# Changing a minibinder against PilZ, side chain by side chain

The target is the pilus assembly protein PilZ from Betaproteobacteria, possibly a single domain of it.

Target sequence: MSGNILKVGFSNKNELAKAYIKQFKNGGIFVLDNHTLELGDEVFLIISLPEGNEPLAISGKVFWVSPSSAVGYRAGIGVQFNADRAGQDARSRIEVMLGGLLQNNMLEYYTF

Starting minibinder sequence: GEEEESRAWIERIAKKLRKLMKKSGLDEDLYRFLERQLDRIVNSNDPKALIEFAKNVISLLKQRQ

Modelled complex:
């Protein structure tokens, strides 16, 4: 029952942009294939960013669980960053890194 | 038939969800995403996915508190 620590890594900015959920109030990240987590669960994210050597370590909460039988999107969970300093710093770093990719309509996002 | 009853139920619930989403003051990008997902579920005629989607919408609305 230690599904509360999620490690996720991104090899390039496009993959990060596909998983980043700018529509969450505090920002968030989509994590593939976490079927045992439920809405409201608290998680600790360890995020390996492209071009960086030190991962982000942030707390979050599950606000989205892909419907199990839906067609046309990837299965996983959406985790909102907590509104603490670590979460705010992570949001800022990711959004600066992504820049214009946040508005790129040619990317196929995992959720939003 | 049973498929027609299921489709009618799904469309009725989807209509209620659209009303809820529209009046909840969601930002435009989030609303468009939810509409796309709901359209996919209605087109797949999948009542289980619809219930799971509804739970997701309620969760998102709670984050606004």
């Amino acid at each position: 029952m230690s599904g509360n620590i999620l490690k996720v890594g991104f090899s390039n900015k496009n993959e990060l942009a596909k998983a980043y959920i700018k529509q969450f109030k505090n920002g968030g990240i989509f994590v593939l294939d976490n079927h045992t987590l439920e809405l409201g669960d608290e998680v600790f994210l360890i995020i390996s960013l492209p071009e960086g050597n030190e991962p982000l370590a942030i707390s979050g909460k599950v606000f989205w669980v892909s419907p199990s039988s839906a067609v046309g999107y990837r299965a996983g969970i959406g985790v909102q960053f907590n509104a603490d300093r670590a979460g705010q710093d992570a949001r800022s770093r990711i959004e600066v890194m992504l820049g214009g990719l946040l508005q790129n309509n040619m990317l196929e996002y995992y959720t939003f | 038939g049973e498929e027609e009853e299921s489709r009618a139920w799904i469309e009725r619930i989807a209509k209620k969800l659209r009303k809820l989403m529209k009046k909840s003051g969601l930002d435009e990008d989030l609303y468009r995403f939810l509409e796309r997902q709901l359209d996919r579920i209605v087109n797949s005629n999948d009542p289980k996915a619809l219930i799971e989607f509804a739970k997701n919408v309620i969760s998102l609305l709670k984050q606004r508190q």

All structures and effects on binding here come from a prediction model, so treat them as presumably reasonable guesses rather than measurements.

## Glutamate 52 to glutamine

The first mutant changes binder glutamate 52 to glutamine, in helix 3, and far outperforms the starting design in silico. Glu52 lies against the target's Pro67 and Ser68 and hydrogen bonds to Ser68, whereas Gln52 rests on Val65 and Pro67. Elsewhere, binder Gln63 gains a hydrogen bond to target Gln80, while binder Arg40 and Asp46 lose theirs to target Gly72 and Ser69. Removing the charge may let the helix settle better along the target's strand. This becomes the running best.

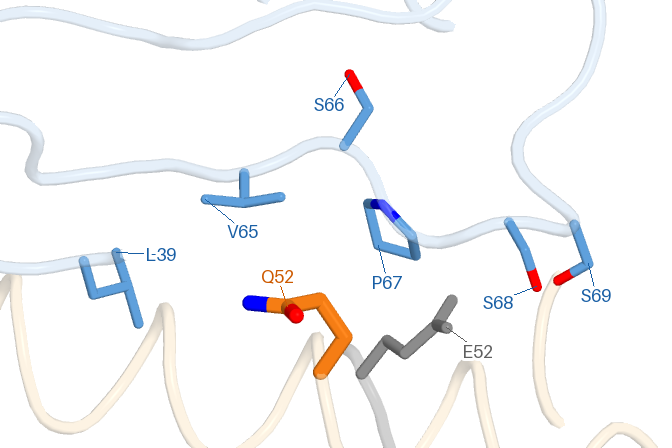
Glutamate 52 to glutamine near target Val65, Pro67 and Ser68, with the old side chain gray, the new one orange and target residues blue. Only one of the repeated predictions is pictured each time, with dashes for its possible hydrogen bonds; only those that persist from model to model count as bonds in the text.

## Alanine 49 to arginine, lysine 55 to histidine

Changing alanine 49 to arginine and lysine 55 to histidine, both in helix 3, gives a mutant that scores far below the running best. Ala49 only grazes target Pro67 and Ser68, while Arg49 reaches Ser69, and binder Ile41 loses its contact with Pro67. Position 55 just brushes target Leu39 either way. A bulky arginine may crowd the target's loop, though the pair does not isolate it.

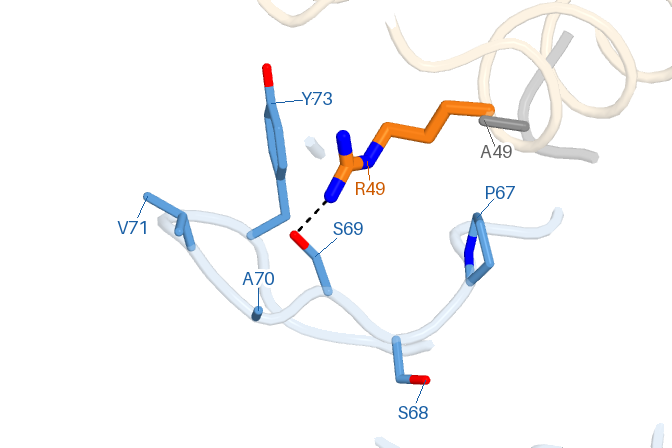
Alanine 49 to arginine beside target Pro67, Ser68 and Ser69.

## Serine 59 to glutamate, leucine 60 to alanine

With serine 59 changed to glutamate and leucine 60 to alanine, the binder is predicted to bind more weakly. Glu59 stays on target Leu39 but lacks serine's hydrogen bond to the Phe63 backbone. Leu60 covers the target's Phe24 and Trp64, whereas Ala60 meets only Phe63. Leaving those aromatic rings less covered is a plausible cost, although the glutamate may contribute.

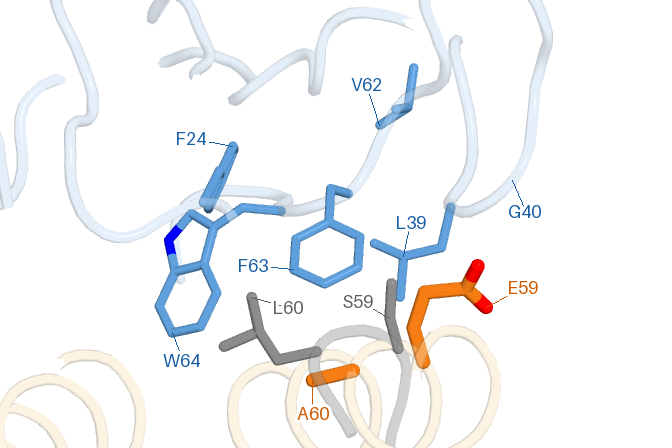
Serine 59 to glutamate and leucine 60 to alanine, with target Phe24, Leu39, Phe63 and Trp64.

## Phenylalanine 33 to leucine, arginine 40 to glutamine

In helix 2, phenylalanine 33 to leucine plus arginine 40 to glutamine ranks about level with the running best, which stays. Phe33 contacts target Trp64, Leu107, Glu108 and Thr111; Leu33 contacts Phe112 instead. Arg40 lies on target Thr111 and Phe112, while Gln40 merely skims Val71 and Tyr73. Binder Leu30 also picks up Phe112, so this face seems able to trade one set of contacts for another.

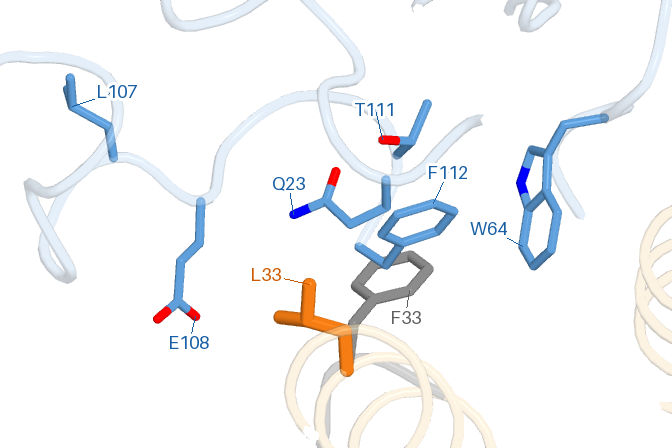
Phenylalanine 33 to leucine among target Trp64, Leu107, Thr111 and Phe112.

## Alanine 49 to valine, asparagine 56 to phenylalanine

This mutant combines alanine 49 to valine with asparagine 56 to phenylalanine, and it ranks far lower. The model cannot place it reliably, so its contacts are unknown. Asn56 sits against target Trp64 and hydrogen bonds to the Val65 backbone. Phenylalanine cannot make that side-chain bond and needs more room, which is a likely problem, but valine could also crowd the target's loop.

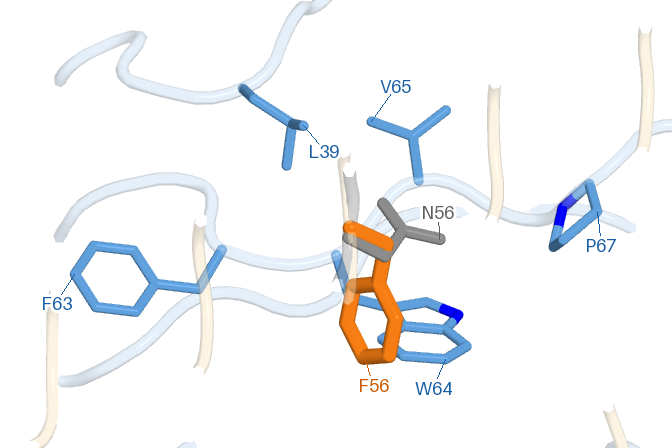
Asparagine 56 to phenylalanine, laid onto the earlier design's pose, near target Trp64 and Val65.

## Leucine 34 to phenylalanine, isoleucine 41 to lysine

The modelled interface deteriorates sharply on changing leucine 34 to phenylalanine and isoleucine 41 to lysine. Either residue at 34 contacts target Trp64. Ile41 rests on target Pro67, but Lys41 leaves it and only brushes Thr111. A proline ring suits a nonpolar neighbor, so that loss may matter, as may the extra bulk at 34.

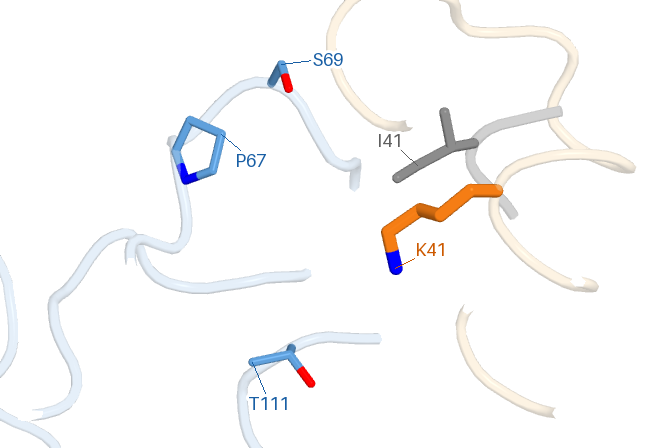
Isoleucine 41 to lysine, with target Pro67, Ser69 and Thr111.

## Leucine 30 to histidine, glutamine 63 to lysine

Leucine 30 to histidine together with glutamine 63 to lysine underperforms in silico. His30 keeps leucine's contact with target Gln23 and adds a hydrogen bond to its backbone. Lys63 remains on target Phe63 but loses the hydrogen bond to Gln80. It also brings a positive charge near the target's Lys25, which could outweigh anything the histidine offers.

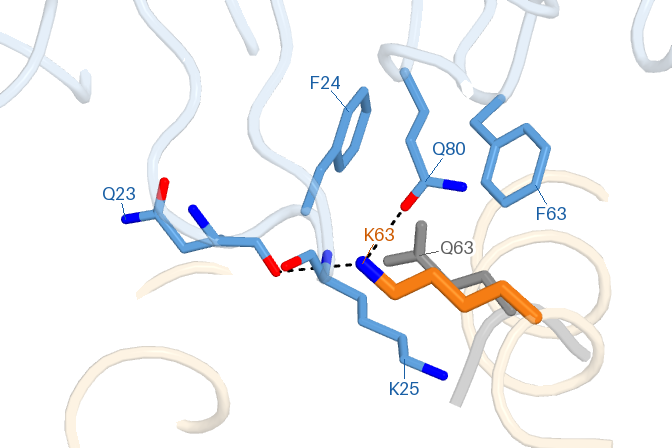
Glutamine 63 to lysine near target Lys25, Phe63 and Gln80.

## Serine 59 to arginine, leucine 60 to asparagine

Changing serine 59 to arginine and leucine 60 to asparagine leaves predicted binding about the same, and neither is kept. Arg59 lies along target Leu39 and Phe63. Asn60 gives up target Trp64, retains Phe24, and takes over serine's role of bonding to the Phe63 backbone. Binder Arg64 gains a bond to the target's Gln23 backbone, while binder Phe33 leaves Trp64. Leucine at 60 thus appears replaceable when other contacts compensate.

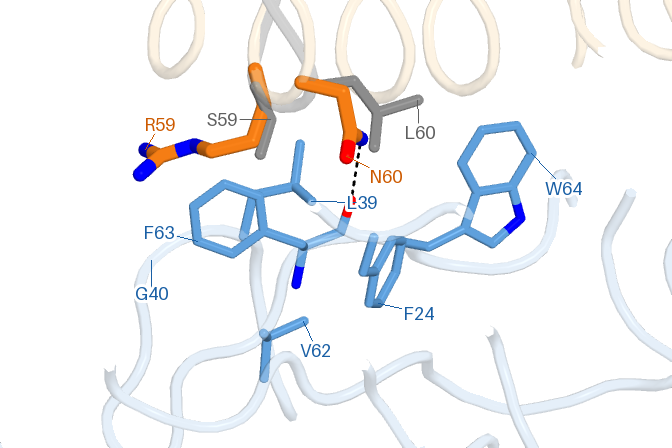
Serine 59 to arginine and leucine 60 to asparagine, with target Phe24, Leu39, Phe63 and Trp64.

## Glutamine 52 to asparagine

On its own, glutamine 52 to asparagine scores far below the running best. Gln52 contacts target Val65 and Pro67, but the mutant has no trustworthy bound arrangement to compare. Asparagine carries the same amide on a chain one carbon shorter. Together with the glutamate result, this suggests that the position needs both reach and neutrality.

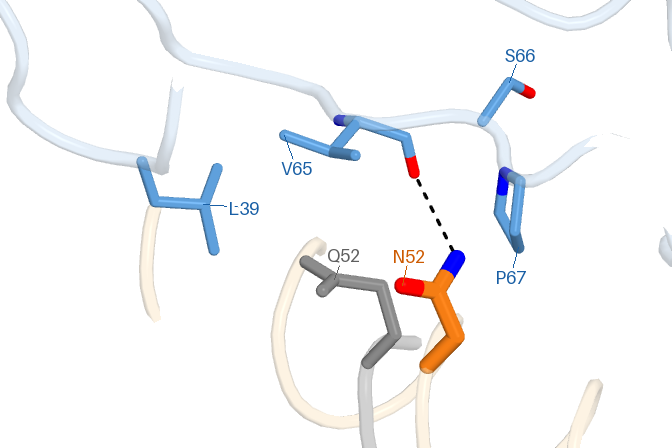
Glutamine 52 to asparagine beside target Val65 and Pro67.

## Phenylalanine 33 to methionine, glutamine 37 to valine

With phenylalanine 33 changed to methionine and glutamine 37 to valine, the binder is predicted to bind much more tightly. Met33 keeps target Trp64 and trades Leu107, Glu108 and Thr111 for Gln23 and Phe112. Where Gln37 touches target Thr111, Val37 nestles among Trp64, Tyr73 and Phe112.

Binder Arg36 loses a salt bridge to target Glu108, and binder Ser59 loses its bond to the target backbone. A better nonpolar fit among the aromatic rings presumably more than repays those losses. Both changes enter the running best and share the credit.

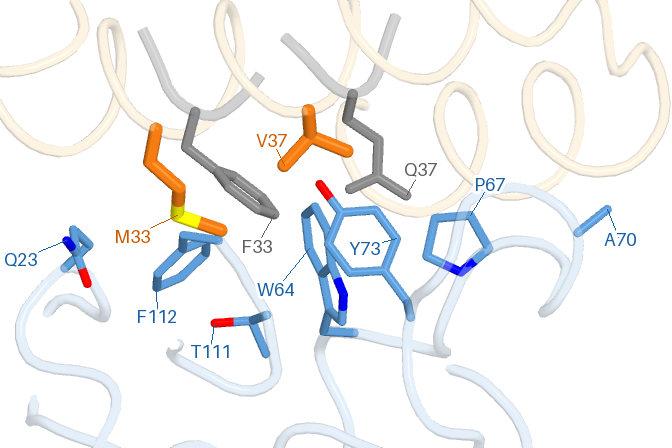
Glutamine 37 to valine and phenylalanine 33 to methionine among target Gln23, Trp64, Tyr73 and Phe112.

## Arginine 36 to tyrosine, arginine 40 to tyrosine

The mutant carrying arginine 36 to tyrosine and arginine 40 to tyrosine ranks lower. Arg36 grazes target Phe112, while Tyr36 finds no lasting partner. Position 40 moves from target Tyr73 to Ala70 and Val71. Binder Val37 also loses Tyr73, and binder Asp46 and Ala49 let go of target Ser68, so the rigid rings may disturb the fit around this loop.

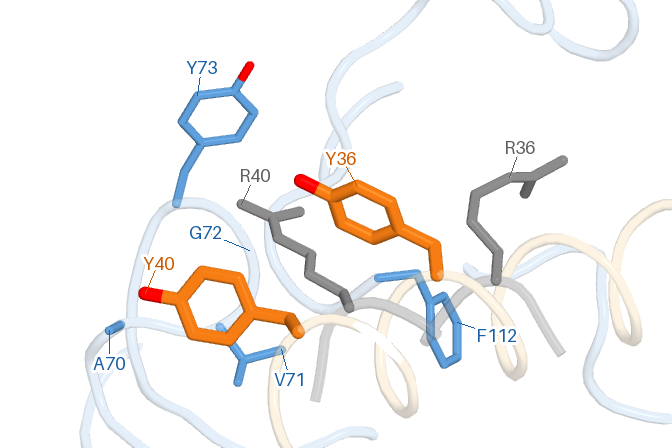
Arginine 40 to tyrosine and arginine 36 to tyrosine, with target Ala70, Val71, Tyr73 and Phe112.

## Glutamate 3 to alanine, glutamine 63 to aspartate

The modelled interface improves with glutamate 3 to alanine and glutamine 63 to aspartate, and both are carried forward. Position 3, in helix 1, makes no consistent target contact in either form. Asp63 preserves glutamine's contact with target Phe63 and its hydrogen bond to Gln80, then adds a salt bridge and a backbone hydrogen bond to Lys25. Charge pairing is the likeliest explanation, although an effect of Ala3 cannot be excluded.

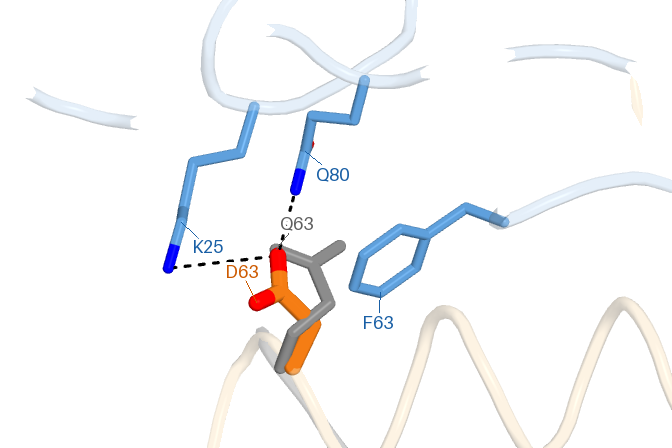
Glutamine 63 to aspartate near target Lys25, Phe63 and Gln80.

## Serine 6 to aspartate, arginine 36 to lysine

Serine 6 to aspartate with arginine 36 to lysine scores on a par with the running best and is not adopted. Neither residue at 6 engages the target. Lys36 leans on target Phe112 as Arg36 now does, suggesting that either long, positive side chain serves.

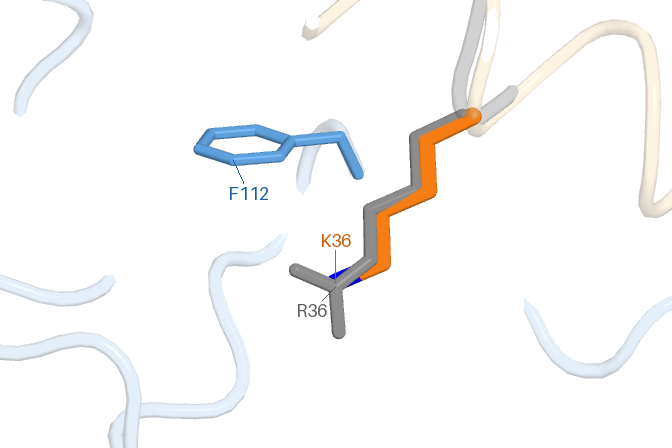
Arginine 36 to lysine beside target Phe112.

## Leucine 20 to arginine, methionine 21 to isoleucine

The ranking hardly moves on changing leucine 20 to arginine and methionine 21 to isoleucine, so the running best stands. These helix 1 positions lack stable target contacts before and after, which probably explains the indifference.

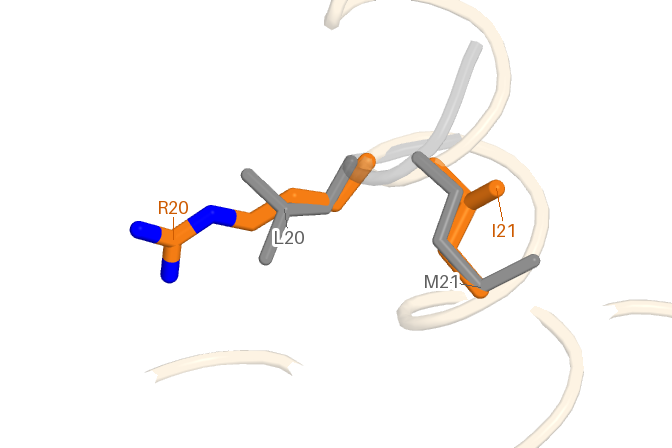
Leucine 20 to arginine and methionine 21 to isoleucine, with no target residue close enough to draw.

## Arginine 40 to isoleucine, asparagine 56 to tryptophan

Arginine 40 to isoleucine plus asparagine 56 to tryptophan underperforms heavily in silico, and the model finds no dependable placement for it. In the running best, Arg40 contacts target Val71 and hydrogen bonds to Tyr73, while Asn56 bonds to the Val65 backbone. Both mutants with an aromatic residue at 56 lose a reliable fit, which points toward that position, though each carries a second change.

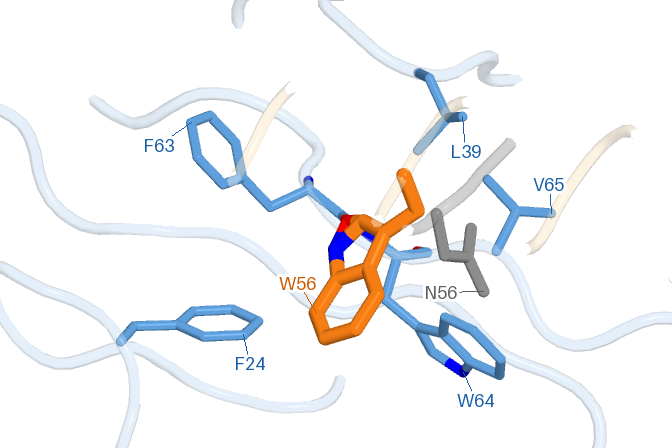
Asparagine 56 to tryptophan near target Phe63, Trp64 and Val65.

## Glutamate 5 to arginine

Predicted binding is essentially unchanged by glutamate 5 to arginine, which is not kept. Neither side chain has a regular partner on the target, so charge at this helix 1 position seems to matter little.

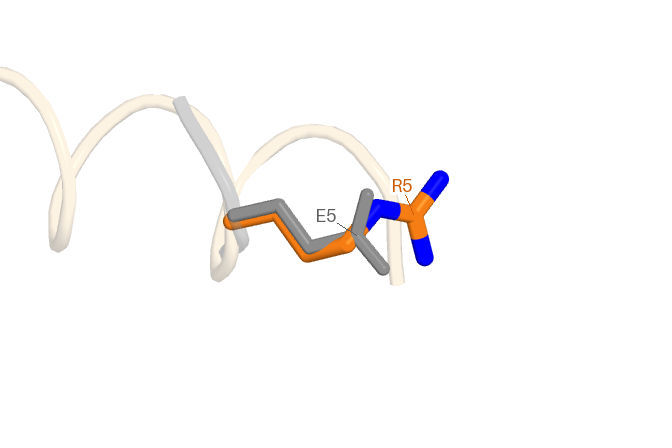
Glutamate 5 to arginine, with no target residue near enough to show.

## Lysine 55 to alanine, aspartate 63 to threonine

A mutant with lysine 55 changed to alanine and aspartate 63 to threonine scores below the running best. Position 55 keeps only its glancing contact with target Leu39. Thr63 still touches target Phe63 but loses the salt bridge to Lys25 and the hydrogen bonds to Lys25 and Gln80. Those losses are the probable cause.

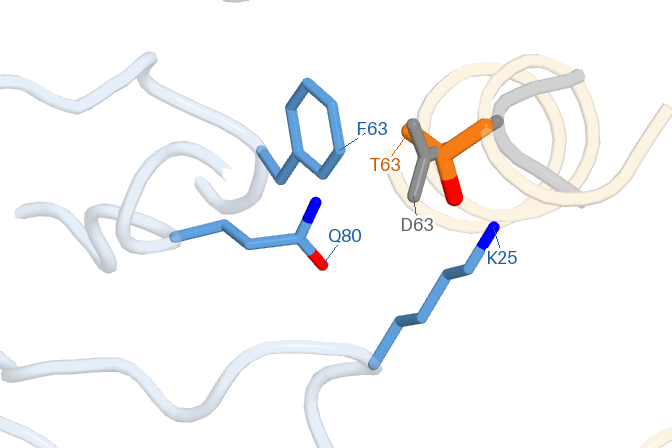
Aspartate 63 to threonine near target Lys25, Phe63 and Gln80.

## What this target wants from a binder

The best design carries glutamate 3 to alanine, phenylalanine 33 to methionine, glutamine 37 to valine, glutamate 52 to glutamine and glutamine 63 to aspartate. It ranks far higher than the start, and its interface is predicted with confidence.

Final sequence: GEAEESRAWIERIAKKLRKLMKKSGLDEDLYRMLERVLDRIVNSNDPKALIQFAKNVISLLKDRQ

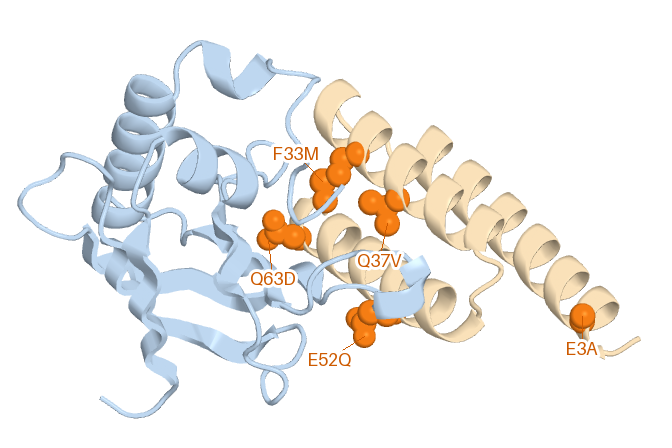
The final complex, with the target pale blue, the binder pale orange and side chains that differ from the start as orange spheres.

The predictions favor a nonpolar surround for target Trp64, supplied by binder Met33, Leu34, Val37, Phe53 and Leu60. Flexible methionine at 33 and compact valine at 37 do well as a pair, together also reaching target Tyr73 and Phe112. Nearby, binder Ile41 and small Ala49 fit against target Pro67, and binder Arg40 engages Tyr73.

Along helix 3, they favor specific polar residues: neutral glutamine at 52, asparagine at 56 bonding to the target's Val65 backbone, and aspartate at 63 facing target Lys25 and Gln80. The helix 1 positions tried appear to matter little.

They disfavor glutamate or asparagine at 52, the clearest lesson because those comparisons involve a single change. On the weaker evidence of paired changes, they also argue against aromatics at 56, larger residues at 49, lysine at 41 with phenylalanine at 34, tyrosines at 36 and 40, glutamate at 59 with alanine at 60, and lysine or threonine at 63.